# Mutating a minibinder against bacterial NADH dehydrogenase

The target is bacterial NADH dehydrogenase, possibly a single domain of it: MSDLRKIDSIIARYEKSEESLLAVLQDLQREFNYVPKEGIIRLSQAMDVPLSKIYAMGTFYKALSLNPRGRHVIKVCTGTACHLKGAGLMVEAIERDLNVRCGETTQDKNFTLETVNCVGACAMSPVVVVGDDYHGHISPSKVTDTIKKYRQ

The starting minibinder is: GNLRYLKLLKQIEKLLKHIKKQKKKFKKKYGEDSEEYQYIKVFEKNIEKLLKRYKKKEGDIEEFEEEFRNLQKLFYYLFEEEYKEYIKQ

Structure prediction before any mutation:
């Protein structure tokens, strides 16, 4: 399946109008888990709208991301309870295992590593979330085994 | 004032000159039918349209400055290596 074909099909769902821009960007985000740069360029051409306007929308709305995101987003809680229980060591263990820095996506596009302040599950601390899966009471020594389950 | 206008005009023209140079390199490197060449052509066209509107004074200078800032950020996002060459000049 071609990403470009999918991008064009999403754009084609909407009227050629500036009013359609956000809806297209939201559909692209949903499909790819980020807004691809090819999507921005093709949207600009299809709707006859300046690239700068589309870029500004892509950076303004928190639900949109212009950076590639991995298939699985790993979130390490750094809230007060998790911090006291070694969230920093957890992040370091994951960085070493995946060969990425926090905020980055692996070369194979399988994982993105992030930190979050609170995931609403402090009783389970330390907590690591992979996609929508919460993993509580996890340690730096166990986290790599947990992440391995999501590898392709 | 006039200084602010001329400063932004010079910045837009510098960017356009650089992109025209990079476009020629892209044509040689990737070919005329390549996605890479098509994308830099679209970016060049966007700069040309901004420059044309700016010279005609069709808007507030603050809006043009914001539009140009976003275009520079987009430049880095789309063409990182060419942007790095641009800021070294």
């Amino acid at each position: 399946m071609s990403d470009l074909r999918k991008i064009d099909s999403i754009i084609a769902r909407y009227e050629k109008s500036e009013e359609s821009l956000l809806a297209v960007l939201q559909d692209l985000q949903r499909e790819f888990n980020y807004v691809p740069k090819e999507g921005i360029i093709r949207l600009s051409q299809a709707m006859d709208v300046p690239l700068s306007k589309i870029y500004a929308m892509g950076t303004f709305y928190k639900a949109l991301s212009l950076n590639p995101r991995g298939r699985h987003v790993i979130k390490v809680c750094t809230g007060t309870a998790c911090h006291l229980k070694g969230a920093g060591l957890m992040v370091e263990a994951i960085e070493r295992d995946l060969n990425v820095r926090c905020g980055e996506t692996t070369q194979d596009k399988n994982f993105t590593l992030e930190t979050v302040n609170c995931v609403g599950a402090c009783a389970m601390s330390p907590v690591v979330v992979v996609g929508d899966d919460y993993h509580g009471h996890i340690s730096p020594s166990k986290v790599t085994d947990t992440i391995k389950k999501y590898r392709q | 004032g006039n200084l602010r206008y001329l400063k932004l005009l010079k910045q837009i023209e510098k960017l356009l000159k650089h992109i025209k140079k990079q476009k020629k390199k892209f044509k040689k490197k990737y070919g005329e039918d390549s996605e890479e060449y098509q994308y830099i052509k679209v970016f060049e066209k966007n700069i040309e349209k901004l420059l044309k509107r700016y010279k005609k004074k069709e808007g507030d200078i603050e809006e043009f400055e914001e539009e140009f800032r976003n275009l520079q950020k987009l430049f880095y996002y789309l063409f990182e290596e060419e942007y790095k060459e641009y800021i070294k000049q």

Every structure and effect described here comes from a computed prediction of the interface, and none has been measured.

## E35Q

E35Q, in binder helix 2, leaves the modelled interface about as good as before. Binder E35 rests against target L4 and forms a salt bridge with target R42. Glutamine keeps the L4 contact but gives up the charge pair, while binder F43 picks up target L51. The salt bridge appears dispensable, and the starting design remains the baseline.

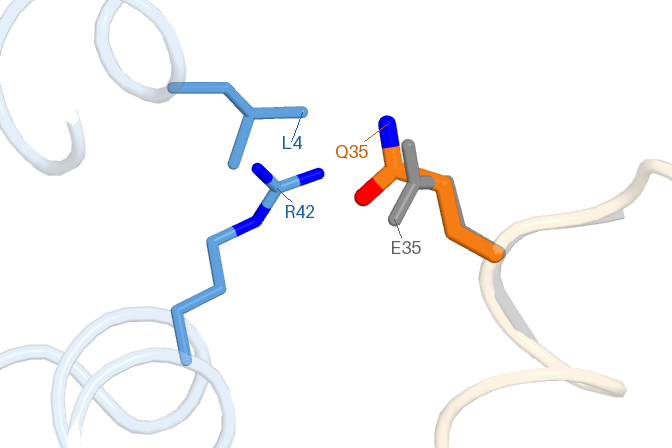
E35Q beside target L4 and R42, with the old side chain in gray, the new one in orange and target residues in blue. In every panel, a dashed line is a polar contact in that particular model; some don't hold up in repeat predictions, and the text doesn't count them.

## G1D

With G1D, predicted binding is essentially unchanged. The binder's first residue lies in a loop and makes no lasting contact with the target as either glycine or aspartate, so the added charge probably has nothing to act on. The mutation is not kept.

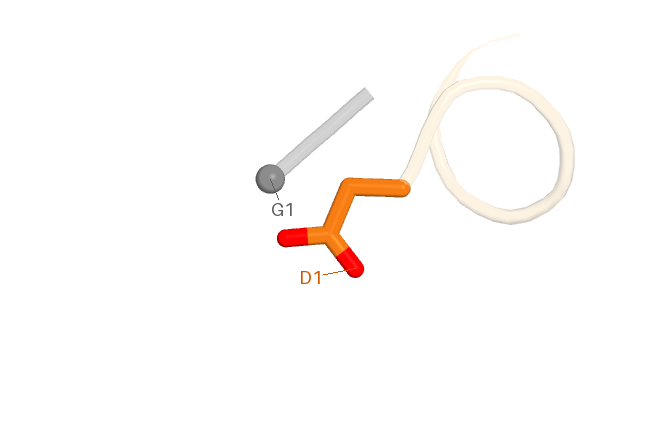
G1D, with no target residue near enough to be drawn.

## L71Q

The L71Q variant is expected to be a weaker binder and is dropped. Both side chains only graze target S52 from helix 3, so the direct contact explains little. However, binder N46 loses its hydrogen bond to the backbone of target L51. Leucine may help hold the binder's helices in a way that a polar side chain cannot.

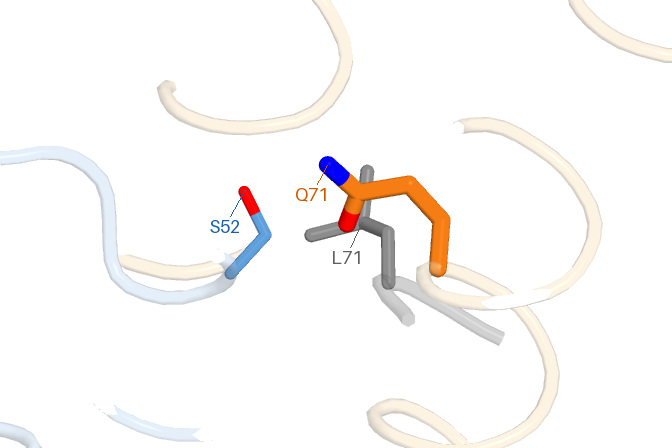
L71Q next to target S52.

## E35V/Q38R/K73M

The modelled interface improves with E35V/Q38R/K73M, which becomes the baseline. In helix 2, V35 lets go of target L4 and R42. Binder position 38, previously without a steady partner, now forms a salt bridge with target E38, although its arginine also sits near the like charge of target R42. In helix 3, M73 lies against target Y55 as the lysine did.

Nearby, binder Y39 gains hydrogen bonds to the side chain and backbone of target E38, and binder Y77 rearranges its hydrogen bonding with target K37. Binder V42 and L78 lose touch with target Q45 and I41, respectively. The polar network around target E38 is a plausible source of the gain, but no one mutation can be credited.

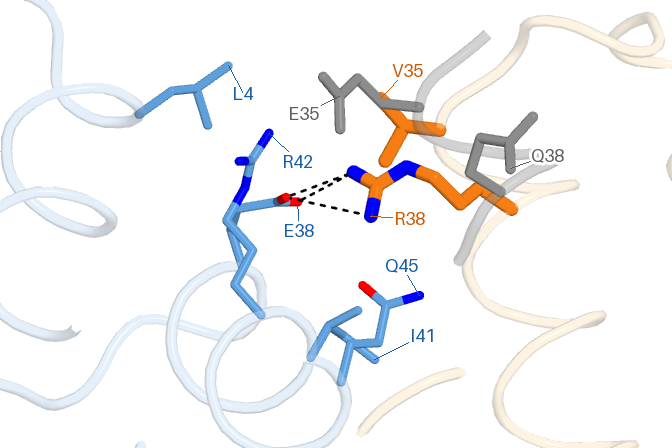
Q38R and E35V among target L4, E38, I41, R42 and Q45.

## L78A

L78A makes the design far less likely to bind, by the model. In the baseline, this helix 3 leucine leans on target K37, whose long aliphatic stem offers a nonpolar surface. With alanine, the binder can no longer be placed reliably. A methyl group is probably too small to support this arrangement, and leucine stays.

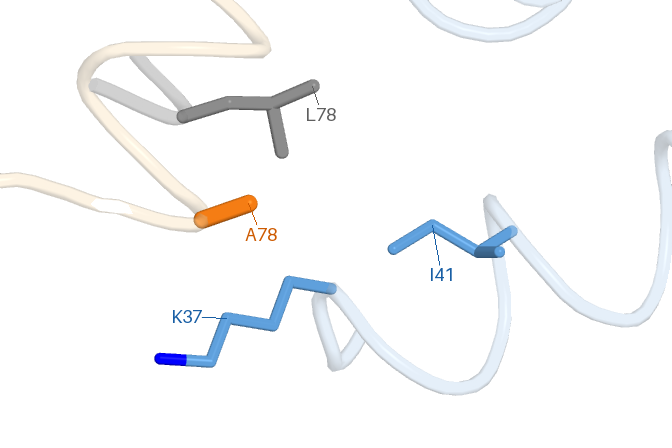
L78A near target K37 and I41.

## L78M

With L78M, the modelled interface deteriorates sharply, so the baseline stands. Methionine keeps target K37 and reaches target I41, and binder V42 and F43 gain packing too. Yet binder R38 and Y39 lose their salt bridge and hydrogen bonds to target E38. The longer, unbranched side chain may seat the helices differently, adding contacts at the expense of more useful ones.

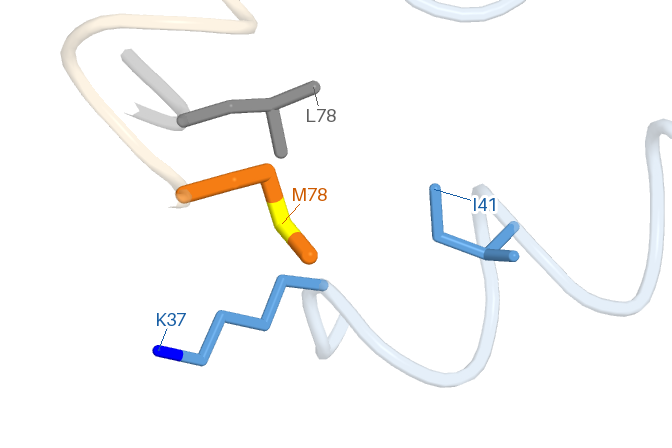
L78M alongside target K37 and I41.

## L74Q

L74Q is expected to give a much weaker binder and is discarded. Binder L74, in helix 3, sits against target L51 and Y55, whereas the variant has no dependable predicted placement. The likely reason is that an amide on this hydrophobic patch must shed water without finding replacement hydrogen bonds.

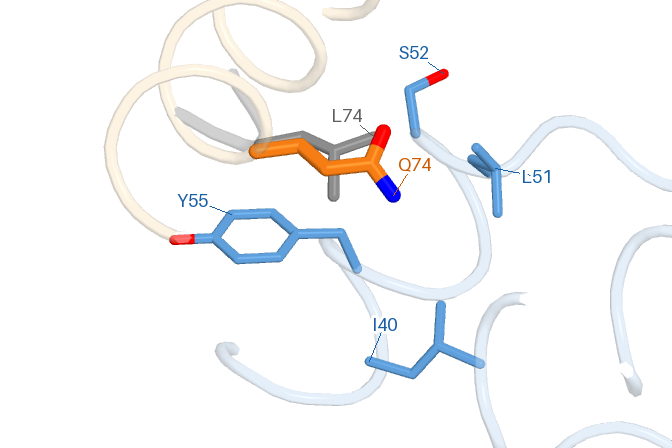
L74Q, with the variant laid onto the earlier design's pose, beside target I40, L51, S52 and Y55.

## R38Q/V42T/E67W

By the model, R38Q/V42T/E67W is much less likely to bind, and it is not carried forward. Its docking is uncertain, so only the old contacts offer clues. R38Q removes the charge that pairs with target E38, V42T brings a hydroxyl to a position facing target I41 and L51, and E67W adds bulk in helix 3 where the binder just skims target S52. Any of these could contribute.

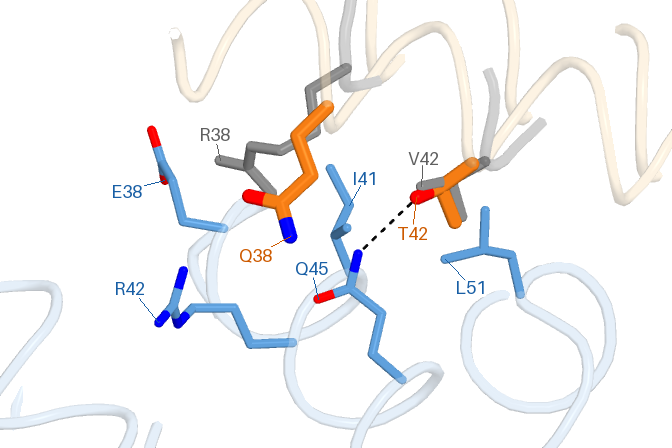
V42T and R38Q with target E38, I41, R42, Q45 and L51.

## F43L/L71D/L78R

F43L/L71D/L78R causes a large deterioration in the modelled interface and is set aside. In the baseline, binder F43 brushes target L51, binder L71 rests on target S52, and binder L78 meets target K37. The variant finds no convincing placement. Charging both leucine sites is plausibly costly, especially with arginine beside a target lysine, but the effects cannot be separated.

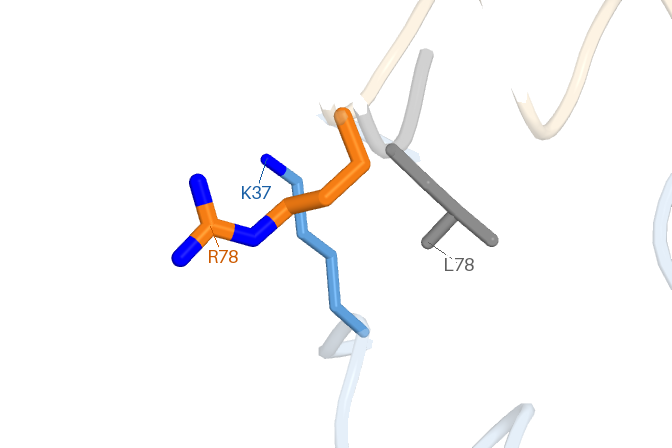
L78R by target K37, with the variant superimposed on the earlier design's pose.

## Y77I

A far weaker binder is predicted for Y77I, which is not retained. Binder Y77, in helix 3, contacts target K37, I40, Y55 and L66. It also hydrogen-bonds to the L66 backbone and, through its own backbone, to K37. Isoleucine keeps only the packing against Y55 and L66.

Elsewhere, the polar links to target E38 disappear, while binder Y39 turns to target R42 and binder N70 meets target S52 and Y55. A short, branched side chain with no polar tip seems poorly suited to position 77.

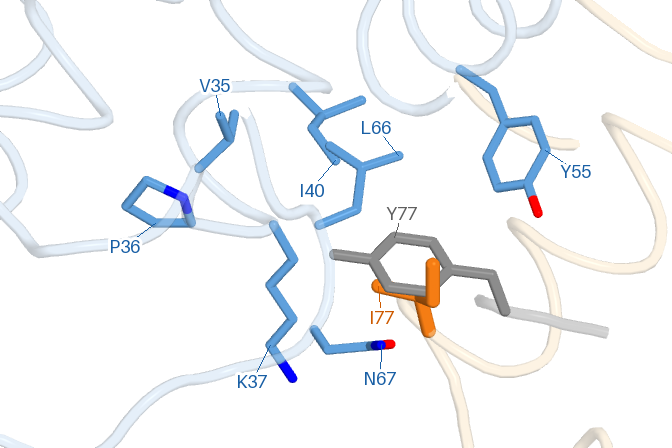
Y77I amid target V35, K37, I40, Y55 and L66.

## N46S/E67I/L74A/Y77R

The model makes N46S/E67I/L74A/Y77R far less likely to bind, leaving the baseline in place. No reliable arrangement emerges. Serine may be too short to copy the hydrogen bond from binder N46 to the target L51 backbone, alanine would cover less of target L51 and Y55, and arginine would bring positive charge toward target K37. Binder E67 had only a glancing contact to lose. How the cost divides is unknown.

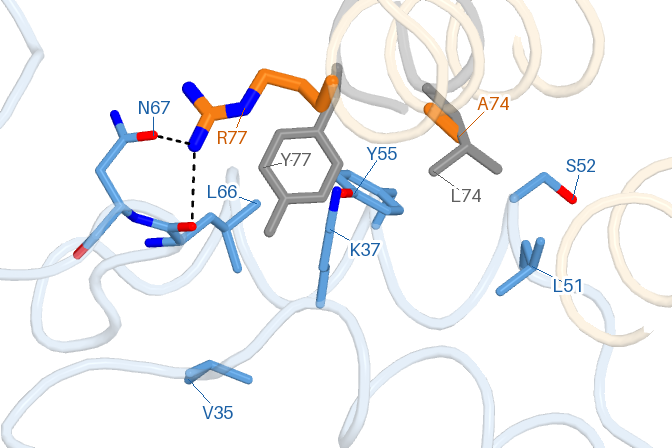
Y77R and L74A with target K37, L51, S52, Y55 and L66.

## L74F

L74F is expected to be a stronger binder and becomes the baseline. Phenylalanine retains leucine's contacts with target L51 and Y55 and extends to target I40 and I41. Binder N70 gains target S52, while binder V42 loses target L51. Set beside L74Q, this single mutation suggests a hydrophobic hollow with more room than leucine fills.

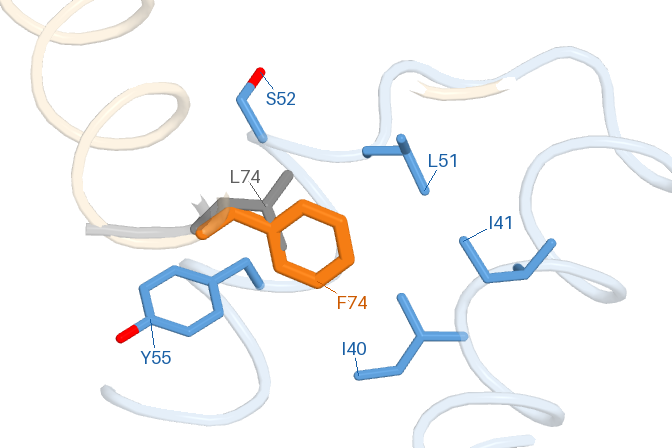
L74F against target I40, I41, L51, S52 and Y55.

## K49L/E67R/Y77R/L78A

K49L/E67R/Y77R/L78A is about as likely to bind as the baseline, by the model, and is not adopted. The binder docks differently, however. Position 49 in helix 2 trades its salt bridge with target D48 for faint contacts with target Y14, E19, S20 and A23. Binder position 67 leaves the edge of target P50 and S52 to pair with target D27, near the like charges of target R13 and R30.

Binder R77 now lies on target K62 and A63, and binder A78 on target Y61, both having left target K37. The tie therefore does not show that these mutations are tolerated at the original site.

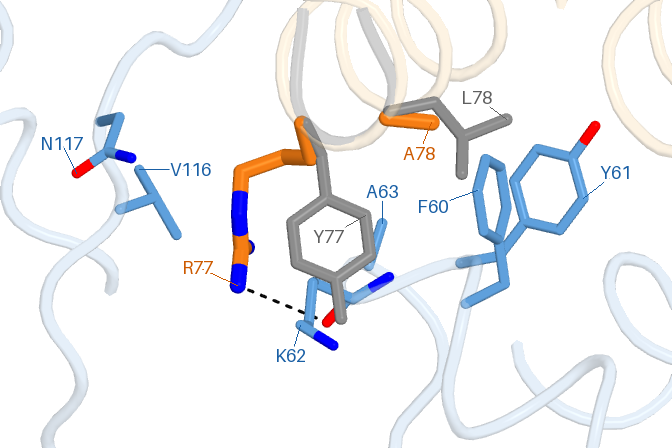
Y77R and L78A near target F60, Y61, K62 and A63, with the old binder laid onto the new pose.

## Y39L/V42L/F64M/Y77E

With Y39L/V42L/F64M/Y77E, the modelled interface improves, and all four mutations enter the baseline. The binder shifts on the target. Binder L39 gives up tyrosine's hydrogen bonds to target E38 and nestles against target K37 and I41, while binder L42 spans target I41 and L51, where valine reached only I41. Position 64 in helix 3 still has no steady partner. Binder E77 loses tyrosine's links to target K37 and the L66 backbone, but stays against target Y55 and L66 and hydrogen-bonds to Y55.

Binder V35 settles onto target K37 and E38, and binder R38 adds target I41 while escaping target R42. Binder K49 loses its salt bridge, and binder F74 loses target I41. A closer nonpolar fit along helix 2 may explain the gain, though no mutation is isolated.

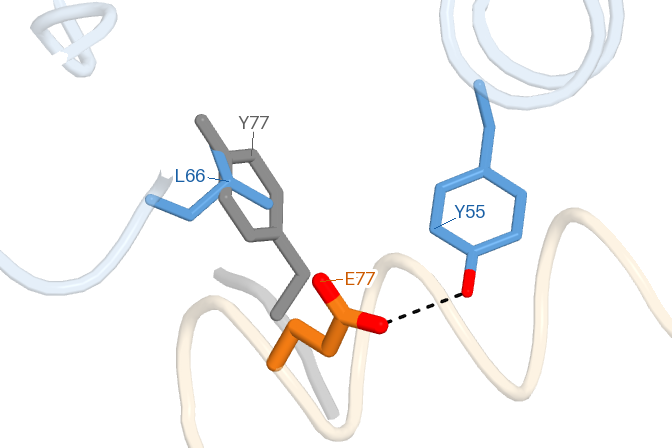
Y77E beside target Y55 and L66, with the old binder superimposed on the new pose.

## E77Q

E77Q makes no appreciable difference to predicted binding, so glutamate stays. Glutamine preserves both the hydrogen bond to target Y55 and the packing against target Y55 and L66. In this arrangement, reach and a polar tip appear to matter more than charge.

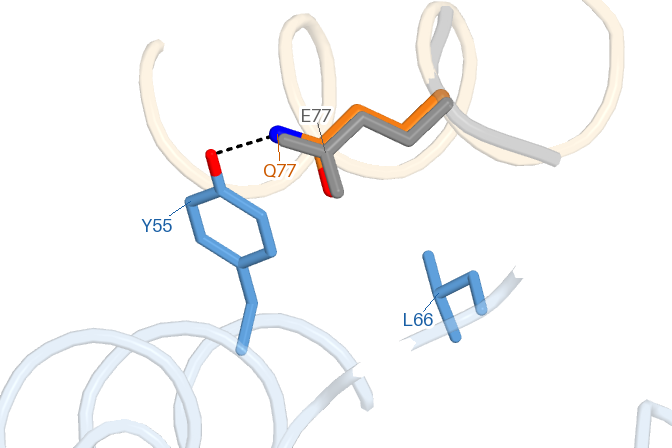
E77Q next to target Y55 and L66.

## The design with E35V/Q38R/Y39L/V42L/F64M/K73M/L74F/Y77E

The best design overall is expected to be a much stronger binder than the starting one, and its interface is predicted with confidence.

Its sequence is: GNLRYLKLLKQIEKLLKHIKKQKKKFKKKYGEDSVEYRLIKLFEKNIEKLLKRYKKKEGDIEEMEEEFRNLQMFFYELFEEEYKEYIKQ

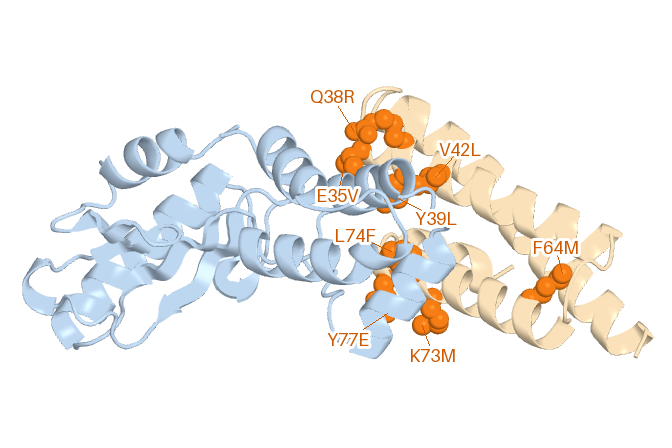
The whole final complex, with the target in pale blue, the binder in pale orange and side chains that differ from the start as orange spheres.

## What this target wants from a binder

The predictions favor a hydrophobic centre built on binder helices 2 and 3. Position 74 does best with a large nonpolar ring, and the final F74 touches target I40, L51, I54, Y55, L64 and L66. Leucine is preferred at binder position 78, against target K37, I40 and L66, and at 71, against target L51 and S52. On helix 2, V35, L39 and L42 cover target K37, E38, I41 and L51, though their support comes only from combined mutations. Binder F43, N70 and M73 complete the packing around target L51, S52 and Y55.

Around that centre, the favored design keeps specific polar partners: binder R38 for target E38, binder N46 for the target L51 backbone, and glutamate at binder position 77 for target Y55, where glutamine serves about equally well.

At this site, the predictions argue against polar replacements at binder positions 71 and 74, isoleucine at 77, and swapping L78 for either alanine or the seemingly conservative methionine.